Sequence variants of a minibinder against a Nocardia ester cyclase

Target, an ester cyclase from Nocardia: MTRPVDDLIETLYRGLSGDVALLDDVMAPEWGDASSGPASGRAGIERLVAAVNHAFSQFTIVVQTVVDGRGEDGNGMVAVRGEMRGVHEGEWLGVPATGKAVRIRIHEFHEISDGLVIRSWGLEDWFGWLRQVGAVGSDGPGVYEGKPGIS

Starting minibinder, 69 residues: DNKMYGFLIDGYLVIIFYDAKSGKLFVFIDDEDTGEALTKEEAKKFIEEHPILKEVVDKFPQEPIFVTR

The predicted pose of the binder on its target:
């Protein structure tokens, strides 16, 4: 019986919001983030979750849209649109705490195999985040015609 | 091979993701400032109105699956 997509995705993003023990239920040990910078493999994503929760109070990821692209066998791609929310109360990526509320759009794709996420792809709007906290001047990178990284 | 394309056009962030295993094409179109997604009908029209987006979508055999509100 195929795991309901809403249950899988809810569990995944509750784990990514800070309840990292939940990740064992939904992420494969061999999981890899195809678009990763600092998050590399299972240990890397868990370190990232901890760091984000340290830098941002009230951190949460709100899931807004889920599209289940899995086949009949329950394997395949699931697309997620959502928003990371929190208050910038610690140093993050070299930027000292600003006290500002932030919202960071997420667009993520998760490859599901045998009920577990085995790879993920995503584009995070780091420039949107930096604008929200006031760390980037008017001369920041202006071109968004490039392609996100894929691995 | 999976492919991911990103564009910023007229204040919208557009992401197009091709899943090579299934052949499915996923499309996000969100307002850059508010994060609000276009409706399915609005997204279809947006692609038709922007040749650079239509060119990318037309490379792939399947109709787009819109990840909308």
């Amino acid at each position: 019986m195929t795991r309901p997509v809403d249950d899988l995705i809810e569990t995944l993003y509750r784990g990514l919001s800070g309840d990292v023990a939940l990740l064992d239920d939904v992420m494969a040990p061999e999981w890899g983030d195809a678009s990763s910078g600092p998050a590399s493999g299972r240990a890397g994503i868990e370190r990232l979750v901890a760091a984000v929760n340290h830098a941002f109070s009230q951190f949460t990821i709100v899931v807004q849209t889920v599209v289940d692209g899995r086949g009949e066998d329950g394997n395949g791609m699931v697309a997620v649109r959502g928003e990371m929310r929190g208050v910038h109360e610690g140093e993050w990526l070299g930027v000292p705490a600003t006290g500002k509320a932030v919202r960071i759009r997420i667009h993520e794709f998760h490859e599901i195999s045998d009920g577990l996420v085995i790879r993920s792809w995503g584009l995070e709007d780091w420039f949107g985040w930096l604008r929200q906290v006031g760390a980037v001047g008017s001369d920041g990178p202006g071109v968004y015609e490039g392609k996100p990284g894929i691995s | 091979d999976n492919k991911m394309y990103g564009f910023l056009i007229d204040g919208y962030l557009v992401i197009i993701f091709y899943d090579a295993k299934s052949g499915k094409l996923f499309v996000f179109i969100d307002d850059e400032d508010t994060g609000e997604a276009l409706t399915k009908e609005e997204a279809k029209k947006f692609i038709e109105e922007h040749p650079i987006l239509k060119e990318v979508v037309d490379k792939f055999p399947q109709e787009p699956i819109f990840v909308t509100r």

The site lay mainly on the target's strands, where Met77, Ala79, Phe109, Trp121 and Leu123 formed a hydrophobic surface alongside polar Thr65, Arg81 and His107. The binder covered it with three strands, using Met4 from the first, Leu13, Ile15 and Phe17 from the second, and Phe26 and Phe28 from the third.

Structures and the effects of mutations were all inferred by computation, not measured. Each variant was made from, and compared with, the best design so far, called the reference.

With phenylalanine 17 mutated to tyrosine, the design was predicted to bind far worse. Phe17 had rested against the target's Met77, Phe109 and Trp121. The variant could not be placed reliably, so its contacts were unknown, but a hydroxyl would plausibly be costly to bury among those nonpolar side chains.

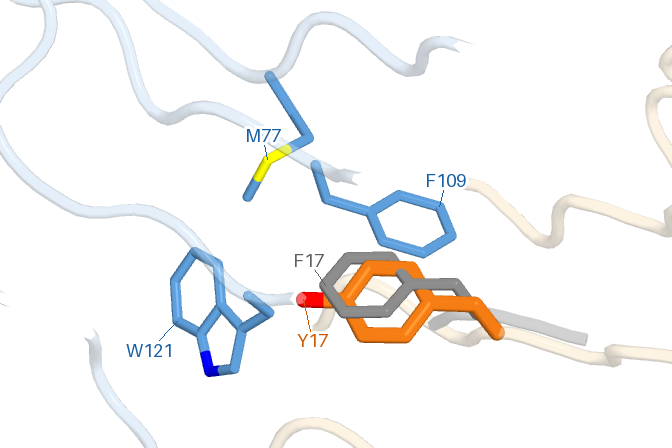
Phenylalanine 17 (old side chain, gray) to tyrosine (new, orange), with target Met77, Phe109 and Trp121 (blue). Here and below, any dashes link polar atoms that lie close in one sampled model; the discussion ignores those that don't recur across predictions.

Changing glutamate 32 to serine left predicted binding about the same. This loop glutamate had formed a salt bridge with target Arg131, which serine hardly reached, while binder Met4 and Phe7 picked up contacts with target Leu123 and Val143. The bridge appeared to be worth little, as is common where water competes for charges.

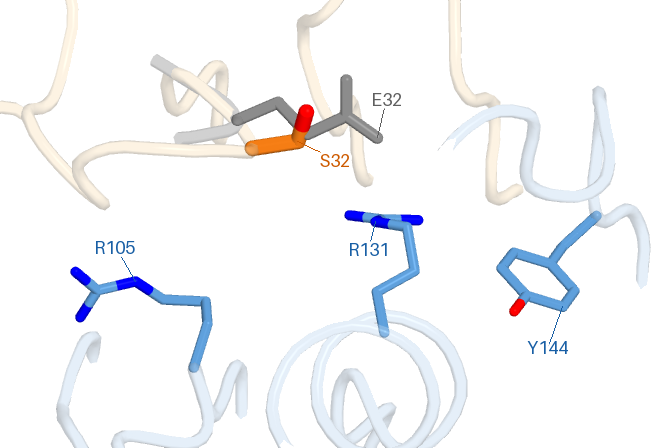
Glutamate 32 to serine, with target Arg105, Arg131 and Tyr144.

The phenylalanine 28 to tyrosine variant was expected to be a weaker binder. Its ring still lay against target Val80, Arg81, His107 and Phe109, and it added hydrogen bonds to the backbone of target Val80 and Glu108. Binder Leu13, however, lost target His107. The new bonds may not have repaid the cost of fitting in the hydroxyl and stripping its water.

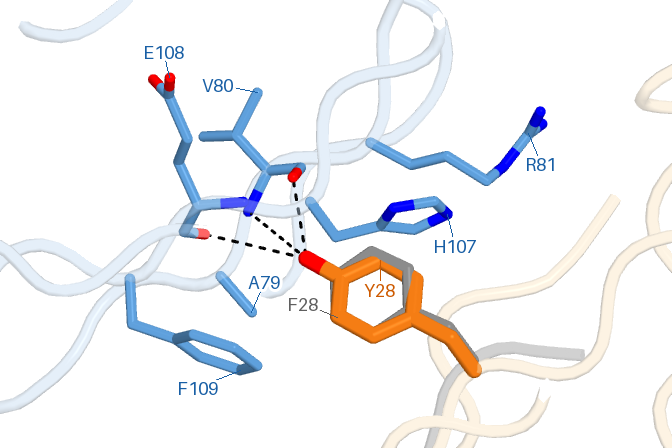
Phenylalanine 28 to tyrosine, with target Val80, Arg81, His107, Glu108 and Phe109.

Mutating arginine 69 to asparagine gave a design predicted to bind better, which became the reference. At the binder's C-terminus, arginine had only grazed target Thr65 and Arg81, whereas asparagine hydrogen-bonded to Arg81. Binder Asp30 also gained a salt bridge with Arg81, and target Asp125 came into contact with binder Leu13 and near the like-charged Glu32. Offering Arg81 a neutral partner in place of another positive charge probably helped.

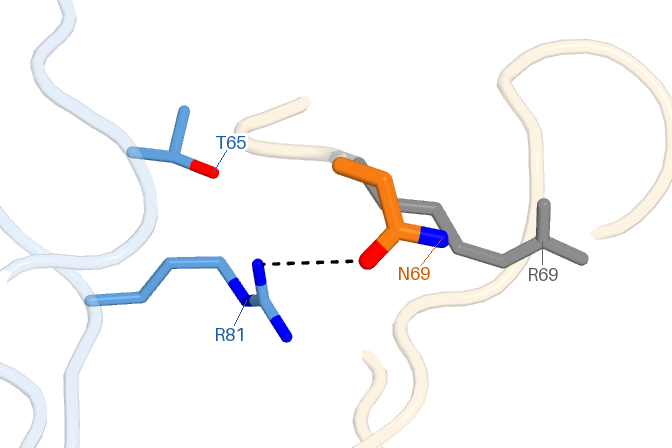
Arginine 69 to asparagine, with target Thr65 and Arg81.

Phenylalanine 26 to tyrosine made no clear difference to predicted binding. The third-strand ring kept target Ala79 and Phe109 but gave up target Val67 and Met77, suggesting that the retained packing was sufficient.

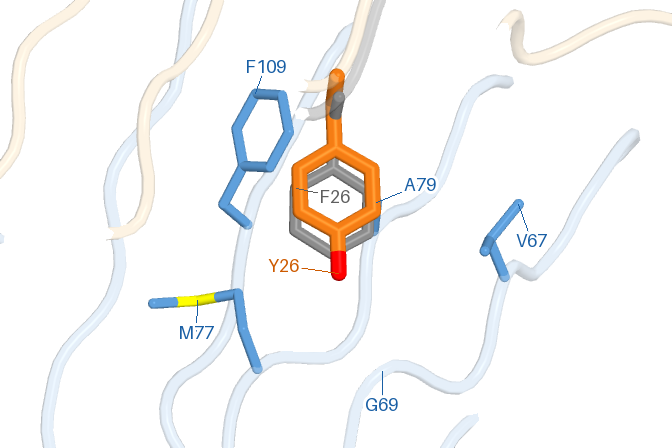
Phenylalanine 26 to tyrosine, with target Val67, Met77, Ala79 and Phe109.

Phenylalanine 26 to asparagine was expected to make a far weaker binder. The small polar side chain found no lasting contact on the patch the ring had covered. Binder Leu13, Lys24 and Phe28 also lost target Asp125, Gly69 and Val80, respectively. Taken with the tyrosine result, this pointed to a need for a broad ring surface here.

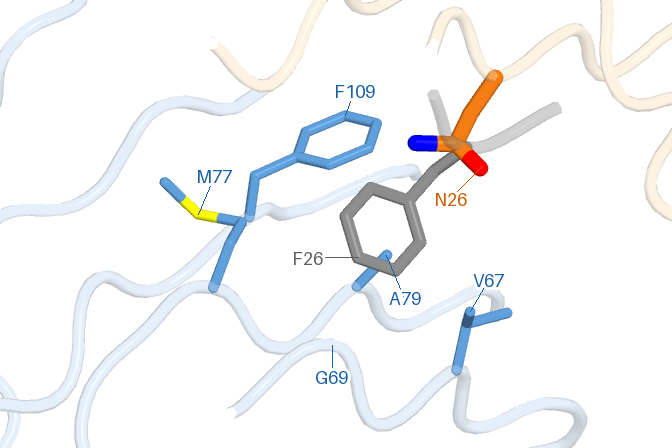
Phenylalanine 26 to asparagine, with target Val67, Gly69, Met77, Ala79 and Phe109.

The variant carrying phenylalanine 17 to leucine was predicted to bind worse. Leucine touched the same target residues, Met77, Phe109 and Trp121, but the binder shifted. Its Phe26 reached target Gly69, while its Leu13 left target His107 and Asp125. Since tyrosine had also fared badly, the position seemed to need both the shape of a ring and a wholly nonpolar side chain.

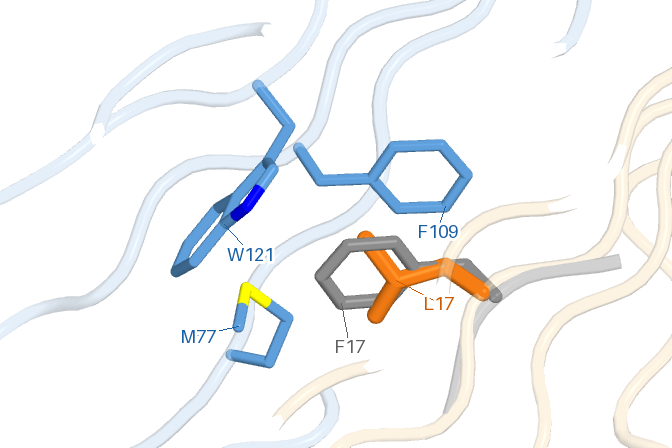
Phenylalanine 17 to leucine, with the old binder overlaid on the new pose beside target Met77, Phe109 and Trp121.

Changing lysine 24 to threonine weakened predicted binding. From the third strand, lysine had donated a hydrogen bond to the backbone of target Gly69. Threonine, probably too short to span the gap, made no stable contact, and binder Glu32 also drew away from target Asp125.

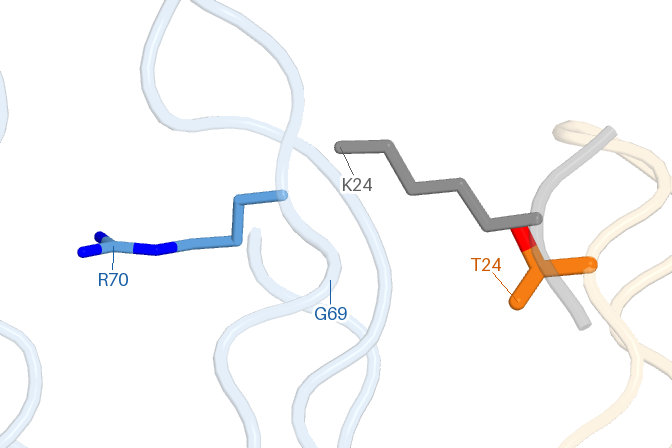
Lysine 24 to threonine, with target Gly69 and Arg70.

With glycine 35 mutated to tryptophan, the design was expected to be a far weaker binder. The loop glycine's backbone hydrogen bond to target Arg81 gave way to packing against target Thr65, Arg81 and Arg105. The binder moved, gaining contacts through Met4 and Phe26 but losing the one between its Leu13 and target His107. The loop may have depended on glycine's small size or backbone freedom.

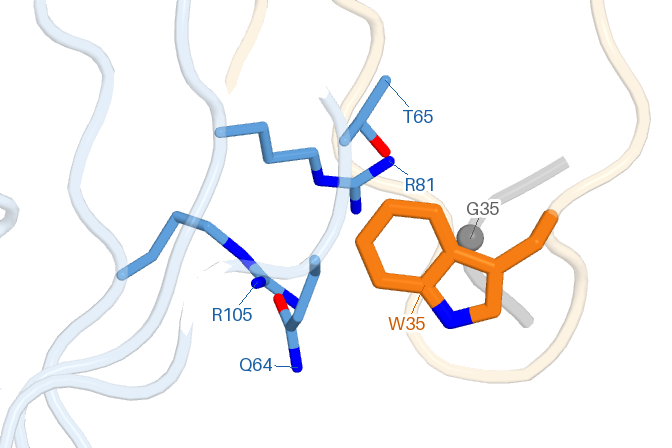
Glycine 35 to tryptophan, with the old binder overlaid on the new pose beside target Thr65, Arg81 and Arg105.

The lysine 24 to serine variant was predicted to bind worse. Like threonine, serine lost the bond to target Gly69 and put nothing lasting in its place; binder Asn69 also lost its bond to target Arg81. Both results suggested that a short hydroxyl side chain could not supply lysine's reach or charge.

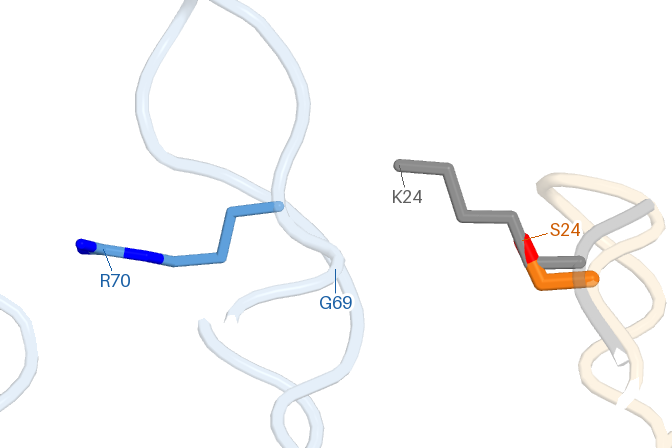
Lysine 24 to serine, with target Gly69 and Arg70.

After mutation of methionine 4 to leucine, the design was predicted to bind about as well as the reference. Leucine kept the first strand's contacts with target Phe109 and Gly122 and added Leu123. One medium-sized hydrophobic residue apparently served as well as the other.

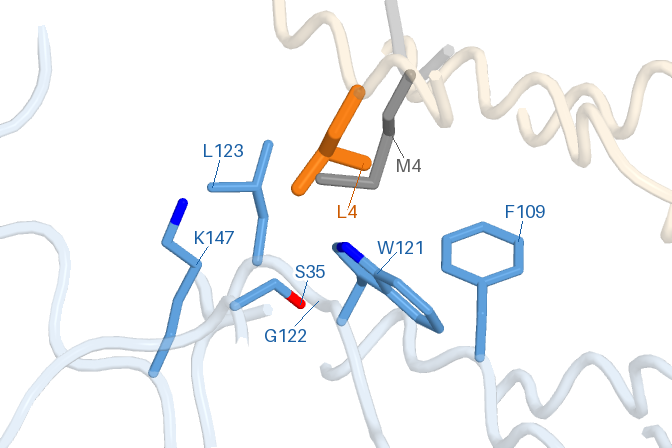
Methionine 4 to leucine, with target Phe109, Trp121, Gly122 and Leu123.

Isoleucine 65 to valine left expected binding essentially unchanged. Either loop residue merely brushed target Val67, so there was probably little packing to lose by removing a carbon.

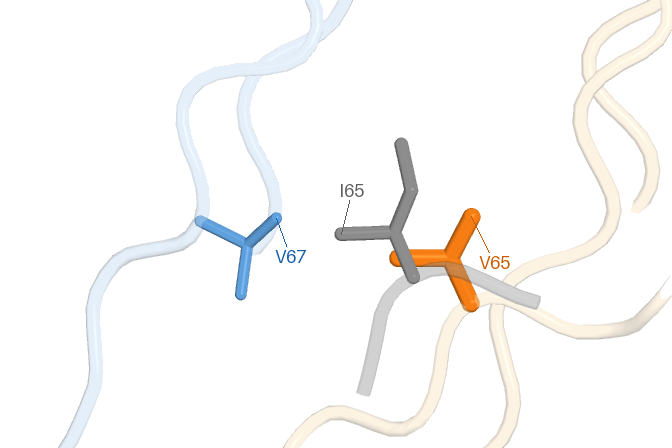
Isoleucine 65 to valine, with target Val67.

Methionine 4 to tryptophan was expected to give a weaker binder. The indole lay on target Gly122 and Leu123 but missed Phe109, which both methionine and leucine had reached. Binder Leu13 and Glu32 also lost their packing against target Asp125. Tryptophan was perhaps too bulky to settle in the same place.

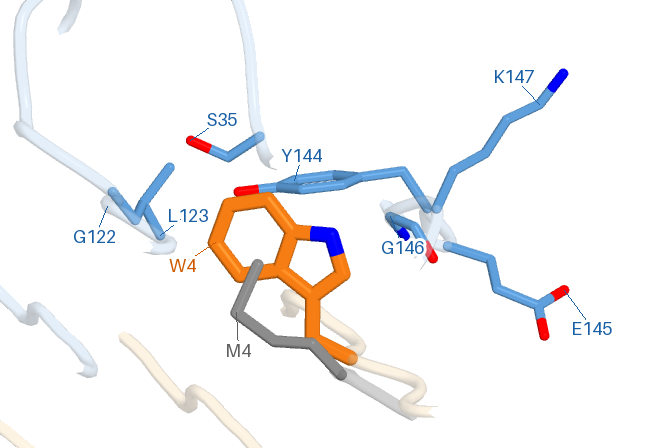
Methionine 4 to tryptophan, with target Gly122, Leu123 and Tyr144.

The phenylalanine 28 to isoleucine variant was predicted to bind better and became the reference, retaining Asn69. Isoleucine kept target Arg81 and His107 but dropped Val80 and Phe109. Elsewhere, binder Met4 gained target Leu123, and binder Phe26 lost target Val67. These contacts did not explain the gain, though the order of isoleucine, phenylalanine and tyrosine was consistent with limited room.

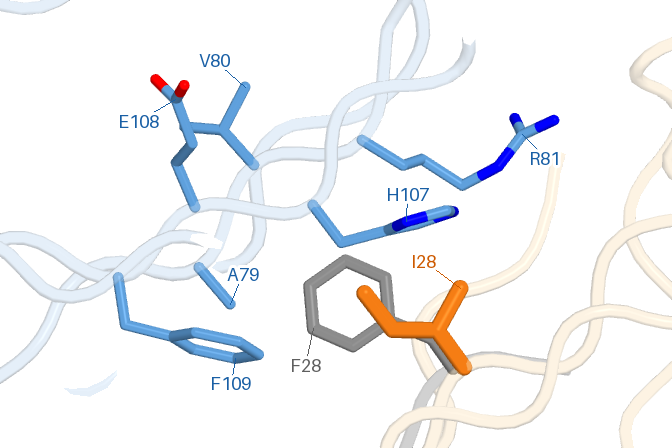
Phenylalanine 28 to isoleucine, with target Val80, Arg81, His107 and Phe109.

Glutamate 32 to alanine was expected to make neither a stronger nor a weaker binder. Alanine only skimmed target Arg131, losing the salt bridge, but it also ended the close approach to negatively charged target Asp125. Those effects may have cancelled, or, as serine had suggested, the position contributed little.

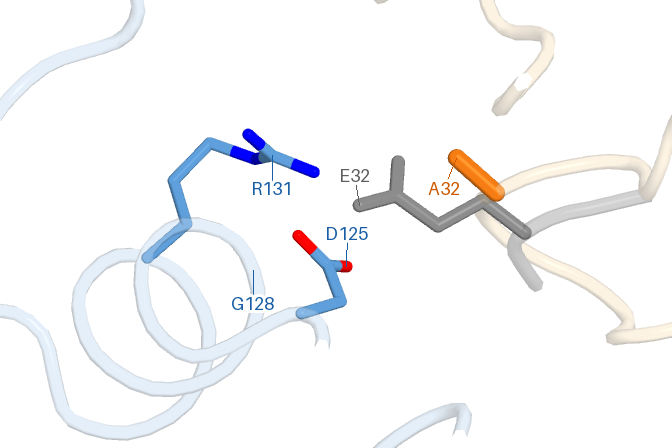
Glutamate 32 to alanine, with target Asp125, Gly128 and Arg131.

Changing lysine 3 to arginine had no evident effect on predicted binding. The mutation preserved the charge, and neither side chain consistently touched the target from this first-strand position.

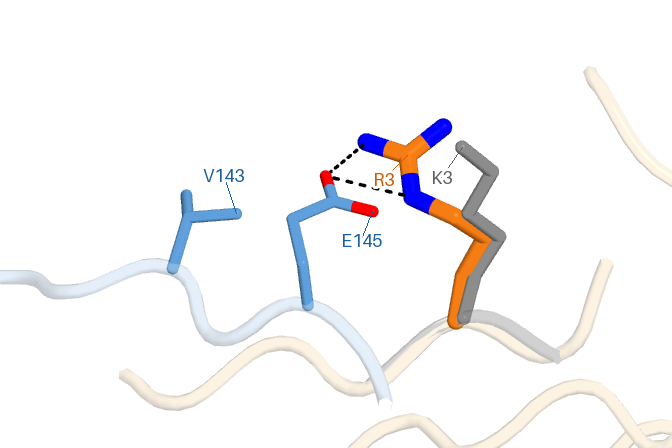
Lysine 3 to arginine, with target Val143 and Glu145.

With isoleucine 15 mutated to threonine, the design was expected to be a stronger binder and became the reference. Isoleucine had lain against target His107, Phe109 and Leu123; threonine kept the first two and hydrogen-bonded to His107. The binder shifted, and its Leu13 took up target Leu123 as its Met4 let go. Binder Asp30 packed against target His107 and traded a salt bridge with target Arg105 for a backbone hydrogen bond. Threonine probably suited this polar boundary by combining a branched shape with a hydroxyl, though the repositioning may also have contributed.

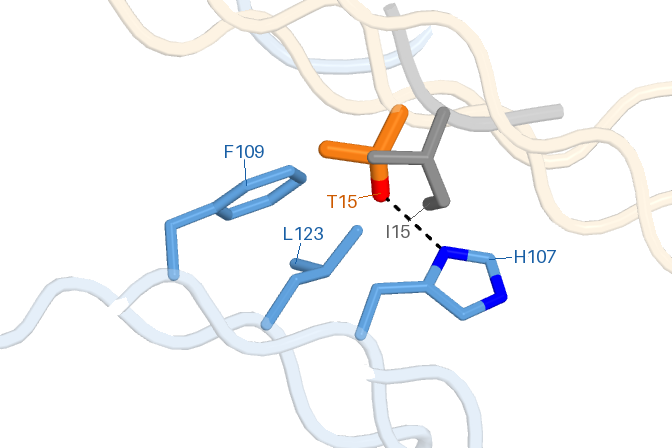
Isoleucine 15 to threonine, with target His107, Phe109 and Leu123.

The best design overall combined arginine 69 to asparagine, phenylalanine 28 to isoleucine and isoleucine 15 to threonine. It was predicted to bind far better than the start, with a confidently modelled interface.

Final sequence: DNKMYGFLIDGYLVTIFYDAKSGKLFVIIDDEDTGEALTKEEAKKFIEEHPILKEVVDKFPQEPIFVTN

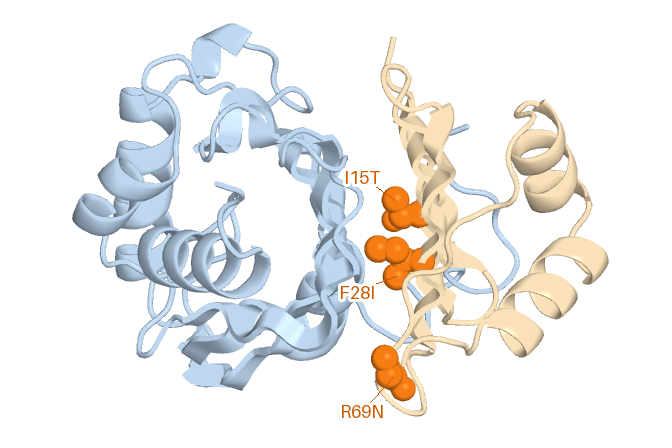
The whole final complex, with the target pale blue, the binder pale orange and side chains that differ from the start as orange spheres.

The predictions favored a hydrophobic center over target Met77, Ala79, Phe109 and Trp121, supplied by phenylalanine at binder position 17, an aromatic ring at 26, and methionine or leucine at 4. Toward target His107 and Arg81, they favored smaller side chains and hydrogen-bond partners, namely binder Ile28, Thr15 and Asn69. Binder Lys24 and Gly35 were worth keeping, probably for their hydrogen bonds, while positions 3, 32 and 65 tolerated the mutations tried. The choices to avoid in the binder were tyrosine at 17 or 28, leucine at 17, short polar residues at 24 or 26, and tryptophan at 4 or 35.